Designing a minibinder against an Appr-1-p processing protein

The target was an Appr-1-p processing protein from Enterobacterales, or possibly one domain of it. The site was made mostly of loops, rich in leucines and aromatic residues.

Target sequence: MNIVTGNLLAHDAACIVNPWNMNVFPHWLLLPAGVSRQLKKAAGPSPFRELARHGRMRPGSAVLTSGGRLNKPLIHVAGLNLLWRSTEAIVFRCTAAALALADSQGFASMAMPLIGAGTGGLSAEQSLRAIRAAAASTGSACNLHVVLWDGSDCP

Starting binder, 66 residues: MKTISELVREYIEEKGRDANGLMRLVIDAAKRRGLSDAEIEAIIEPKMGSSIFELADALQRLADAQ

All structures and binding effects here came from evaluating computer-modelled interfaces, and none was measured.

In the starting model, the binder's second helix lay against target F25, L31, L83 and W84, while its third helix and the following loop met target V24, R56, L82 and L83. At each step a script made several replacements in the baseline, meaning the best design so far. Residues belong to the binder unless marked as the target's.

When R24K and E41A went into the binder, predicted affinity fell. On helix 2, R24 had hydrogen-bonded to the backbone of target L83 and rested against target W84 and R85, whereas lysine met only target T119. On helix 3, A41 kept target L82 but lost target L83. Either loss could have loosened the grip on that loop, and the starting design remained the baseline.

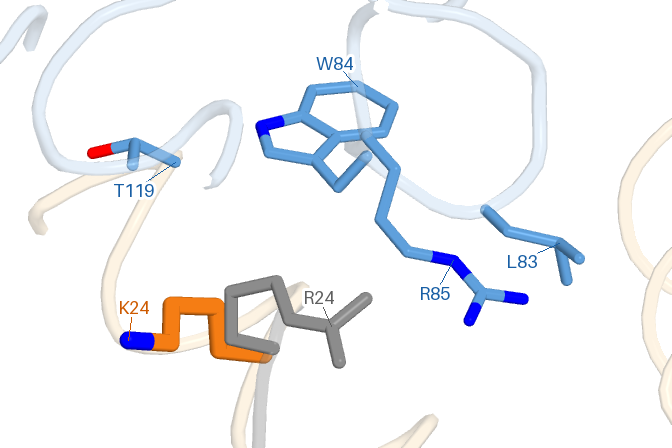
R24K near target L83, W84, R85 and T119, with the old side chain gray, the new one orange and target residues blue. In every panel, a dashed line is a polar contact in that particular model; some don't hold up in repeat predictions, and the text doesn't count them.

In the I12R, R24K and E41A variant, the binder's modelled hold was much weaker. K24 again missed the backbone bond, and A41 only grazed target L82 and L83. The steeper drop pointed to the added I12R on helix 1, although contacts could not explain this, since neither residue there steadily touched the target.

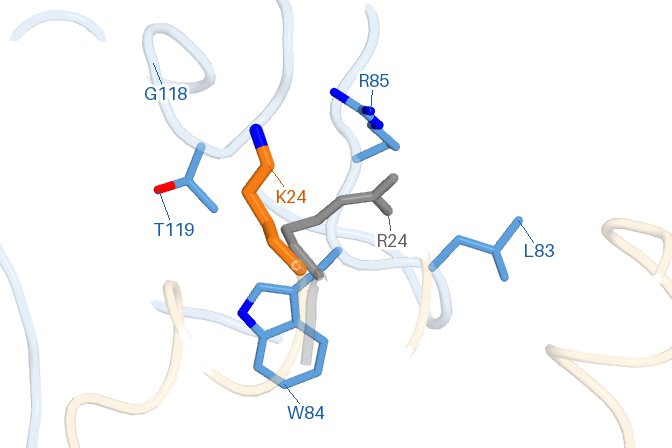
R24K beside target L83, W84, R85 and T119.

In our computational screen, R17E, R24P and E41D were predicted to weaken binding greatly. The original residues had met target L31 and the target stretch from L82 to R85, but the variant could not be placed reliably. Proline may have distorted helix 2, though its share could not be separated from the others.

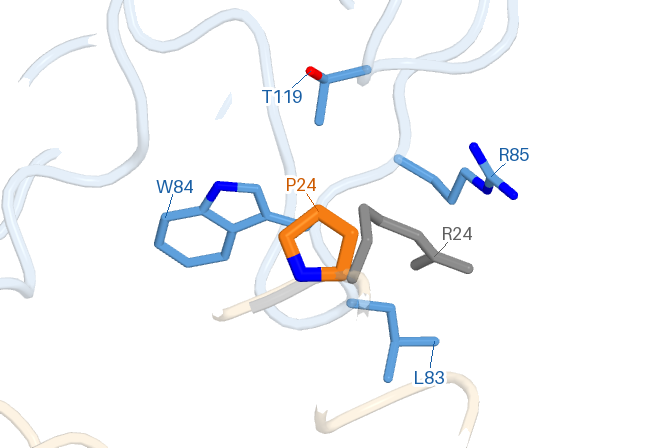
R24P, overlaid on the baseline pose, with target L83, W84, R85 and T119.

With A19Q, N20D and S36T in the binder, predicted affinity rose. On helix 2, Q19 kept alanine's contact with target F25 and its main-chain bond to target L31. It also leaned on target L30 and hydrogen-bonded to that residue's backbone and to target N21. An amide can both donate and accept hydrogen bonds, which plausibly suited this loop. D20 kept asparagine's contacts, adding target A33 and a hydrogen bond to target T119, while loop position 36 made no steady contact. All three replacements entered the baseline.

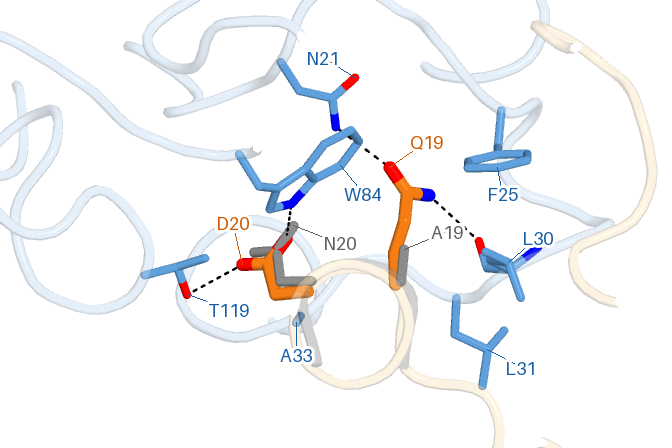
A19Q and N20D among target N21, F25, L30, L31, A33, W84 and T119.

In the Q19M, D20Y and G49I variant, the computed hold was far weaker. M19 lost glutamine's side-chain hydrogen bonds, and Y20 lay against target L80, W84 and T119 without bonding to them. In the loop after helix 3, I49 touched target F25 but gave up glycine's main-chain bond to target V24. Extra hydrophobic contact apparently did not make up for the polar losses.

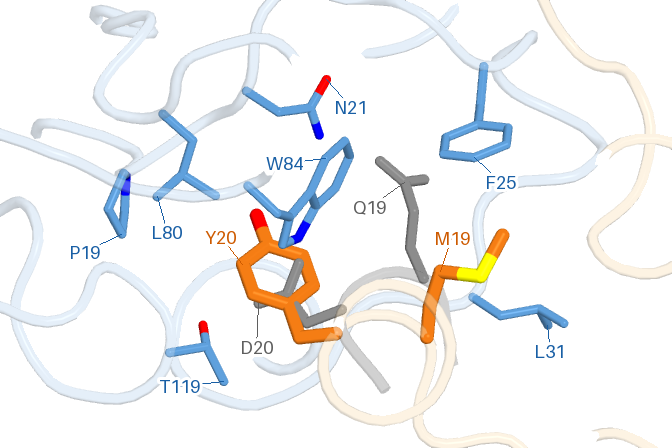
Q19M and D20Y with target N21, F25, L31, L80, W84 and T119.

The screen predicted that D20V and R24W would sharply weaken binding. D20 had hydrogen-bonded to target W84 and T119, and R24 to the backbone of target L83 and W84. Valine's side chain cannot make such bonds, which may have mattered, but the variant gave no trustworthy pose to check.

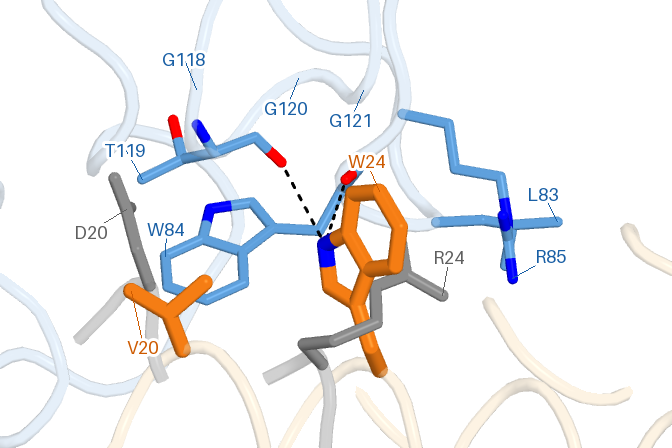
R24W and D20V near target L83, W84, R85 and T119.

When R17I and R24W were put in, expected affinity fell steeply. In the loop before helix 2, I17 touched target L30 but lacked arginine's main-chain bond to target L31. W24 lay against target W84, R85 and T119, bonding to the backbone of target T119 instead of target L83 and W84. The bulky ring may have been a poor substitute for arginine's flexible reach.

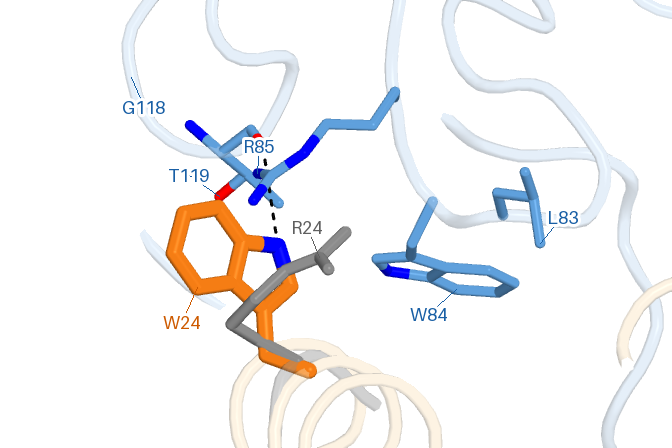
R24W with target L83, W84, R85 and T119.

In the R17E and S50P variant, the predicted hold was much weaker. R17 had bonded to the backbone of target L31, while S50 had only brushed target F25 and L29. No dependable arrangement emerged for the variant, so the charge reversal and a proline-stiffened loop both remained possible causes.

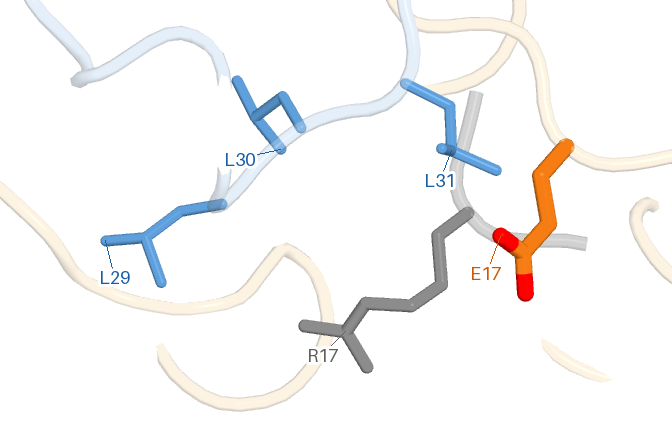
R17E beside target L29, L30 and L31.

In the screen, I43T and S50K were predicted to strengthen binding. Position 43 on helix 3 had no steady target contact before or after, and K50 skimmed target F25 and L29 just as serine had. Elsewhere, Q19 stopped packing against target F25. The contacts did not explain the gain, but both replacements were carried into the baseline.

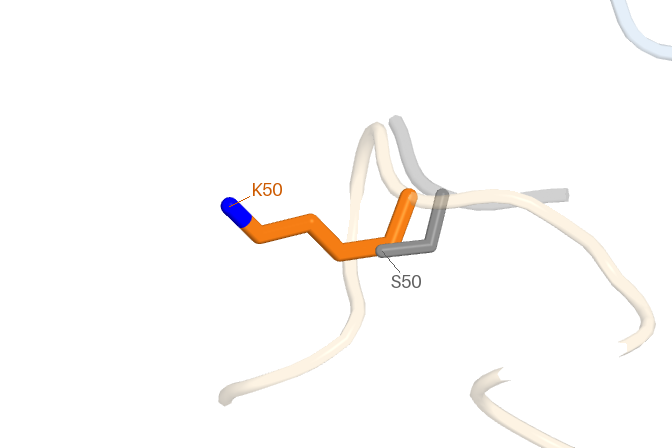
S50K, with no target residue close enough to be drawn.

Putting E41D, E45R and I52Y into the binder lowered predicted affinity greatly. E41 had rested on target L82 and L83, E45 on target L82, and I52, on helix 4, on target L30. The variant had no reliable placement. R45 might have been repelled by target R56, which had formed a salt bridge with E45 in the starting model.

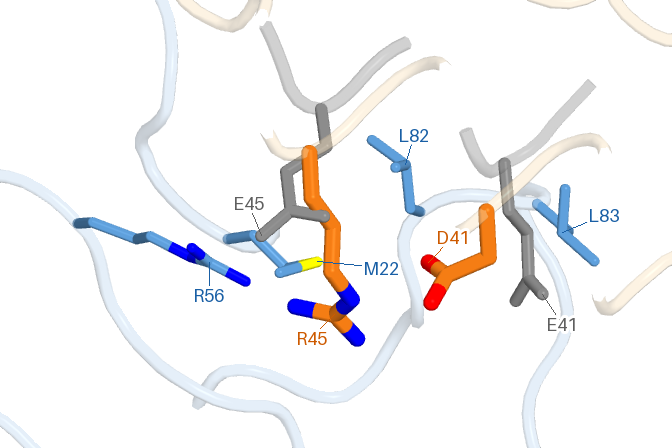
E45R and E41D near target M22, R56, L82 and L83.

In the R17F, Q19L and R24E variant, the modelled hold was far weaker. F17 stayed on target L30 but lost the main-chain bond to target L31. L19 settled against target F25, L30 and W84 without glutamine's side-chain bonds, and E24 merely grazed target T119. An acid might seem attractive near target R85, but no salt bridge appeared, and R24's bonds to the target backbone were gone.

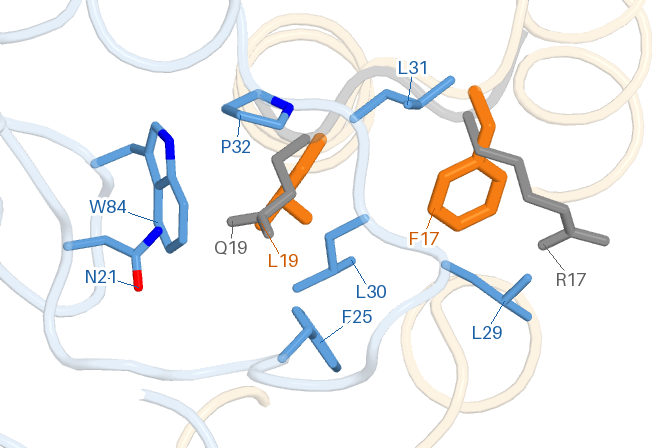
Q19L and R17F among target N21, F25, L30, L31 and W84.

Our screen predicted much weaker binding for the combination described by R17E, E45Q and M48S. E17 touched target L31 without bonding to it, while Q45 kept target L82 and gained a backbone hydrogen bond with target R56. Loop residue M48 had nestled against target M22, V24 and R56, a patch that serine hardly reached. G49 and Q19 also lost bonds to the target backbone, suggesting that the disturbance spread.

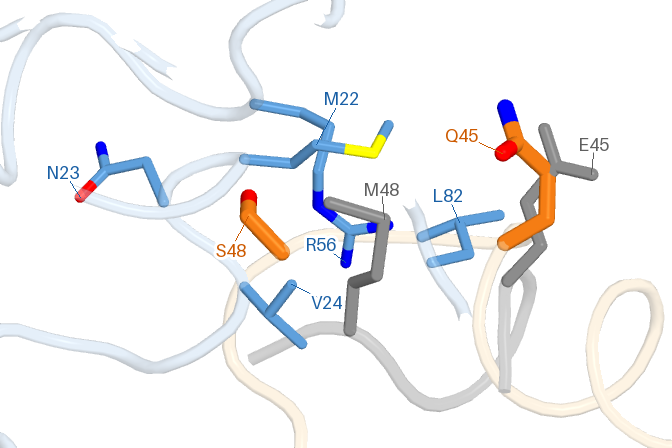
E45Q and M48S with target M22, V24, R56 and L82.

When R17K, D18E and Q19L went in, computed affinity dropped sharply. K17 reproduced arginine's contacts, and position 18 stayed at the fringe of the interface. L19 again exchanged the hydrogen bonds to target N21, F25 and L30 for hydrophobic contact. That made Q19L the likeliest cause, although R24 also lost its bond to target W84 and the step isolated no replacement.

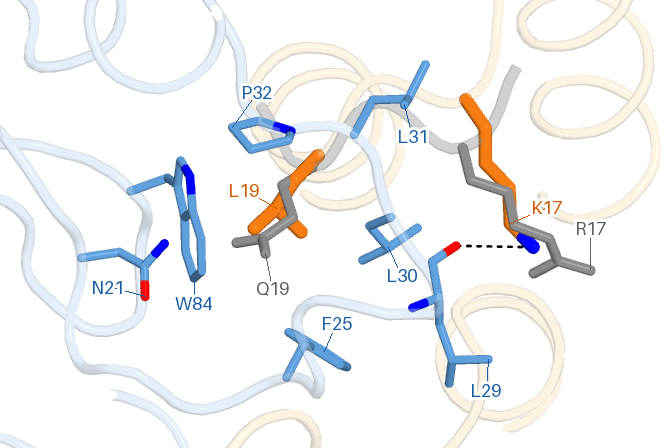
Q19L and R17K near target N21, F25, L30, L31 and W84.

In the K47R and M48L variant, the expected hold was much weaker. K47, ending helix 3, had brushed target F25, and arginine made no steady contact. L48 kept target V24 and R56 but traded target M22 for target L82, while Q19 lost its bonds to target F25 and L30. Branched leucine perhaps seated the binder differently from the longer, more flexible methionine.

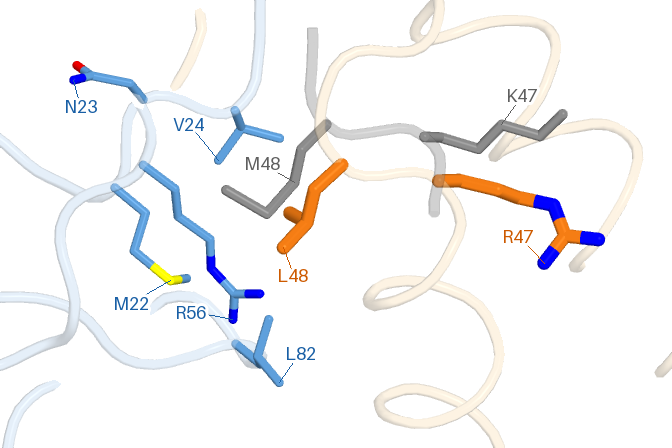
M48L and K47R beside target M22, V24, R56 and L82.

In the screen, Q19P and D37E were predicted to weaken binding greatly. On helix 3, E37 met target L83 as aspartate had. P19 lay against target F25 and L30 but made none of glutamine's hydrogen bonds, even the main-chain one to target L31. Proline has neither a polar side chain nor a backbone NH, which probably accounted for those losses.

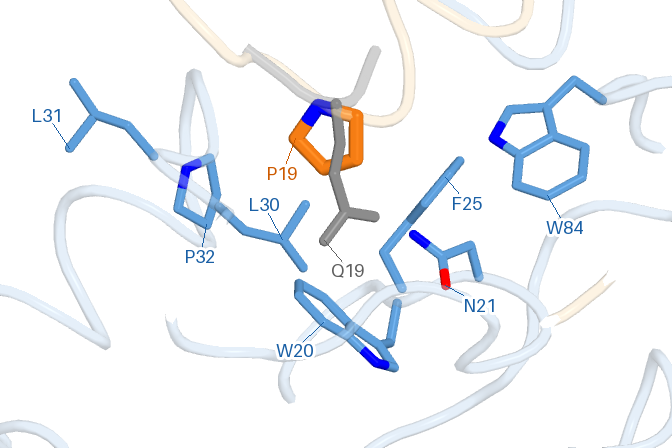
Q19P among target N21, F25, L30, L31 and W84.

With R17Y, E41A and K50S in place, predicted affinity fell a long way. Y17 only skimmed target L29, L30 and L31, losing the main-chain bond, and A41 again let go of target L83. Returning position 50 to serine left its faint contacts unchanged. Q19 also lost its bonds to target F25 and L30, so position 17 may have helped to orient it.

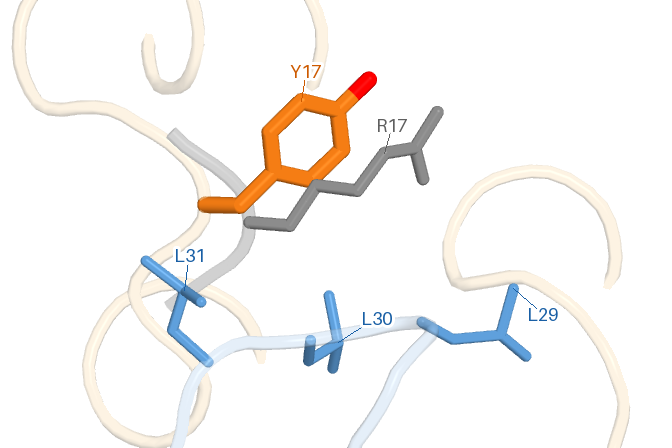
R17Y next to target L29, L30 and L31.

In the R17L and K47F variant, the computed hold was far weaker. L17 touched target L31 without the main-chain bond, and position 47 swapped a glancing contact with target F25 for one with target V24. Q19 now rested against target F25 and W84, having lost its bonds to target N21, F25 and L30. Glutamine's bonding seemed to depend on its surroundings.

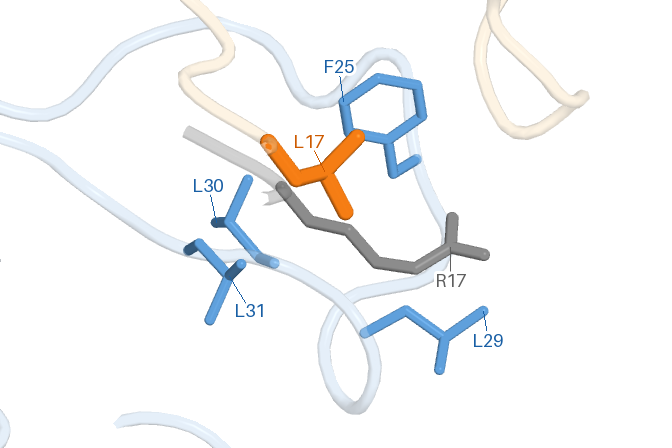
R17L with target F25, L29, L30 and L31.

In our screen, I27T and L55S were predicted to weaken binding severely. I27 on helix 2 had pressed against target L83, and L55 on helix 4 had just reached target F25. The variant could not be positioned with confidence. Smaller polar residues may have undermined the hydrophobic contact, the binder's own packing, or both.

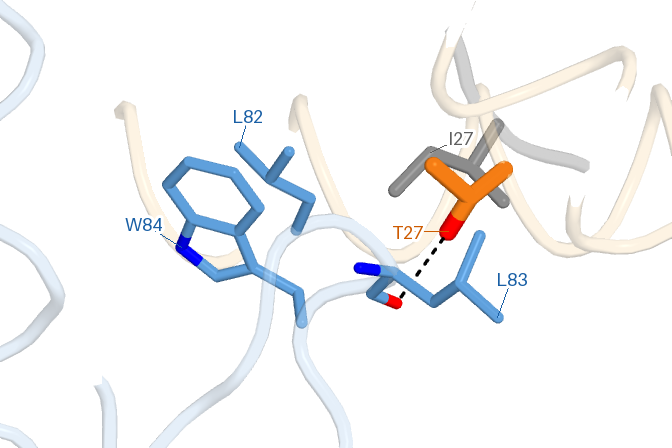
I27T near target L82, L83 and W84.

The best design carried A19Q, N20D, S36T, I43T and S50K. Its interface was modelled with confidence, and it was predicted to bind far better than the start.

Final sequence: MKTISELVREYIEEKGRDQDGLMRLVIDAAKRRGLTDAEIEATIEPKMGKSIFELADALQRLADAQ

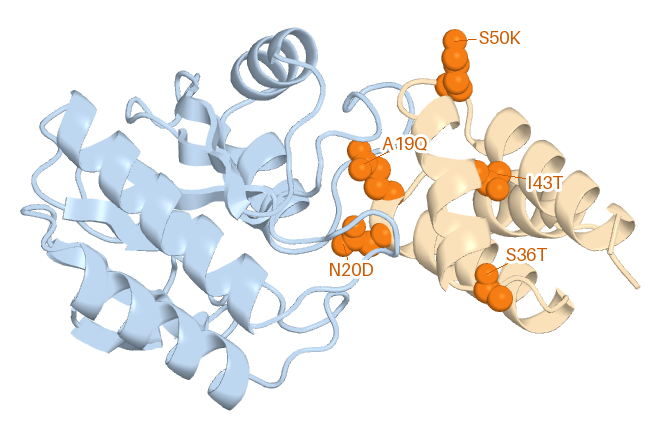
The whole final complex, with the target pale blue, the binder pale orange and side chains that differ from the start as orange spheres.

The predictions favored a binder that hydrogen-bonded to the target's loops while covering their hydrophobic side chains. That meant an amide, Q19, for target N21 and the backbone of target F25 and L30, a short acceptor, D20, for target W84, and a long donor, R24, for the backbone of target L83 and W84. R17, Q19 and G49 added main-chain bonds. Around these, the favored design had flexible M48 on target M22, V24 and R56, M23 on target F25 and W84, and L22 and I52 on target L30. I27, I40 and I44, with D37, E41 and E45, covered target L82 and L83.

Because replacements always came in groups, these preferences were inferences, and the roles of T36, T43 and K50 stayed unexplained. The predictions argued against hydrophobic replacements at positions 17, 19 and 20, giving up R24, shortening E41 or M48, and introducing proline along the binding face.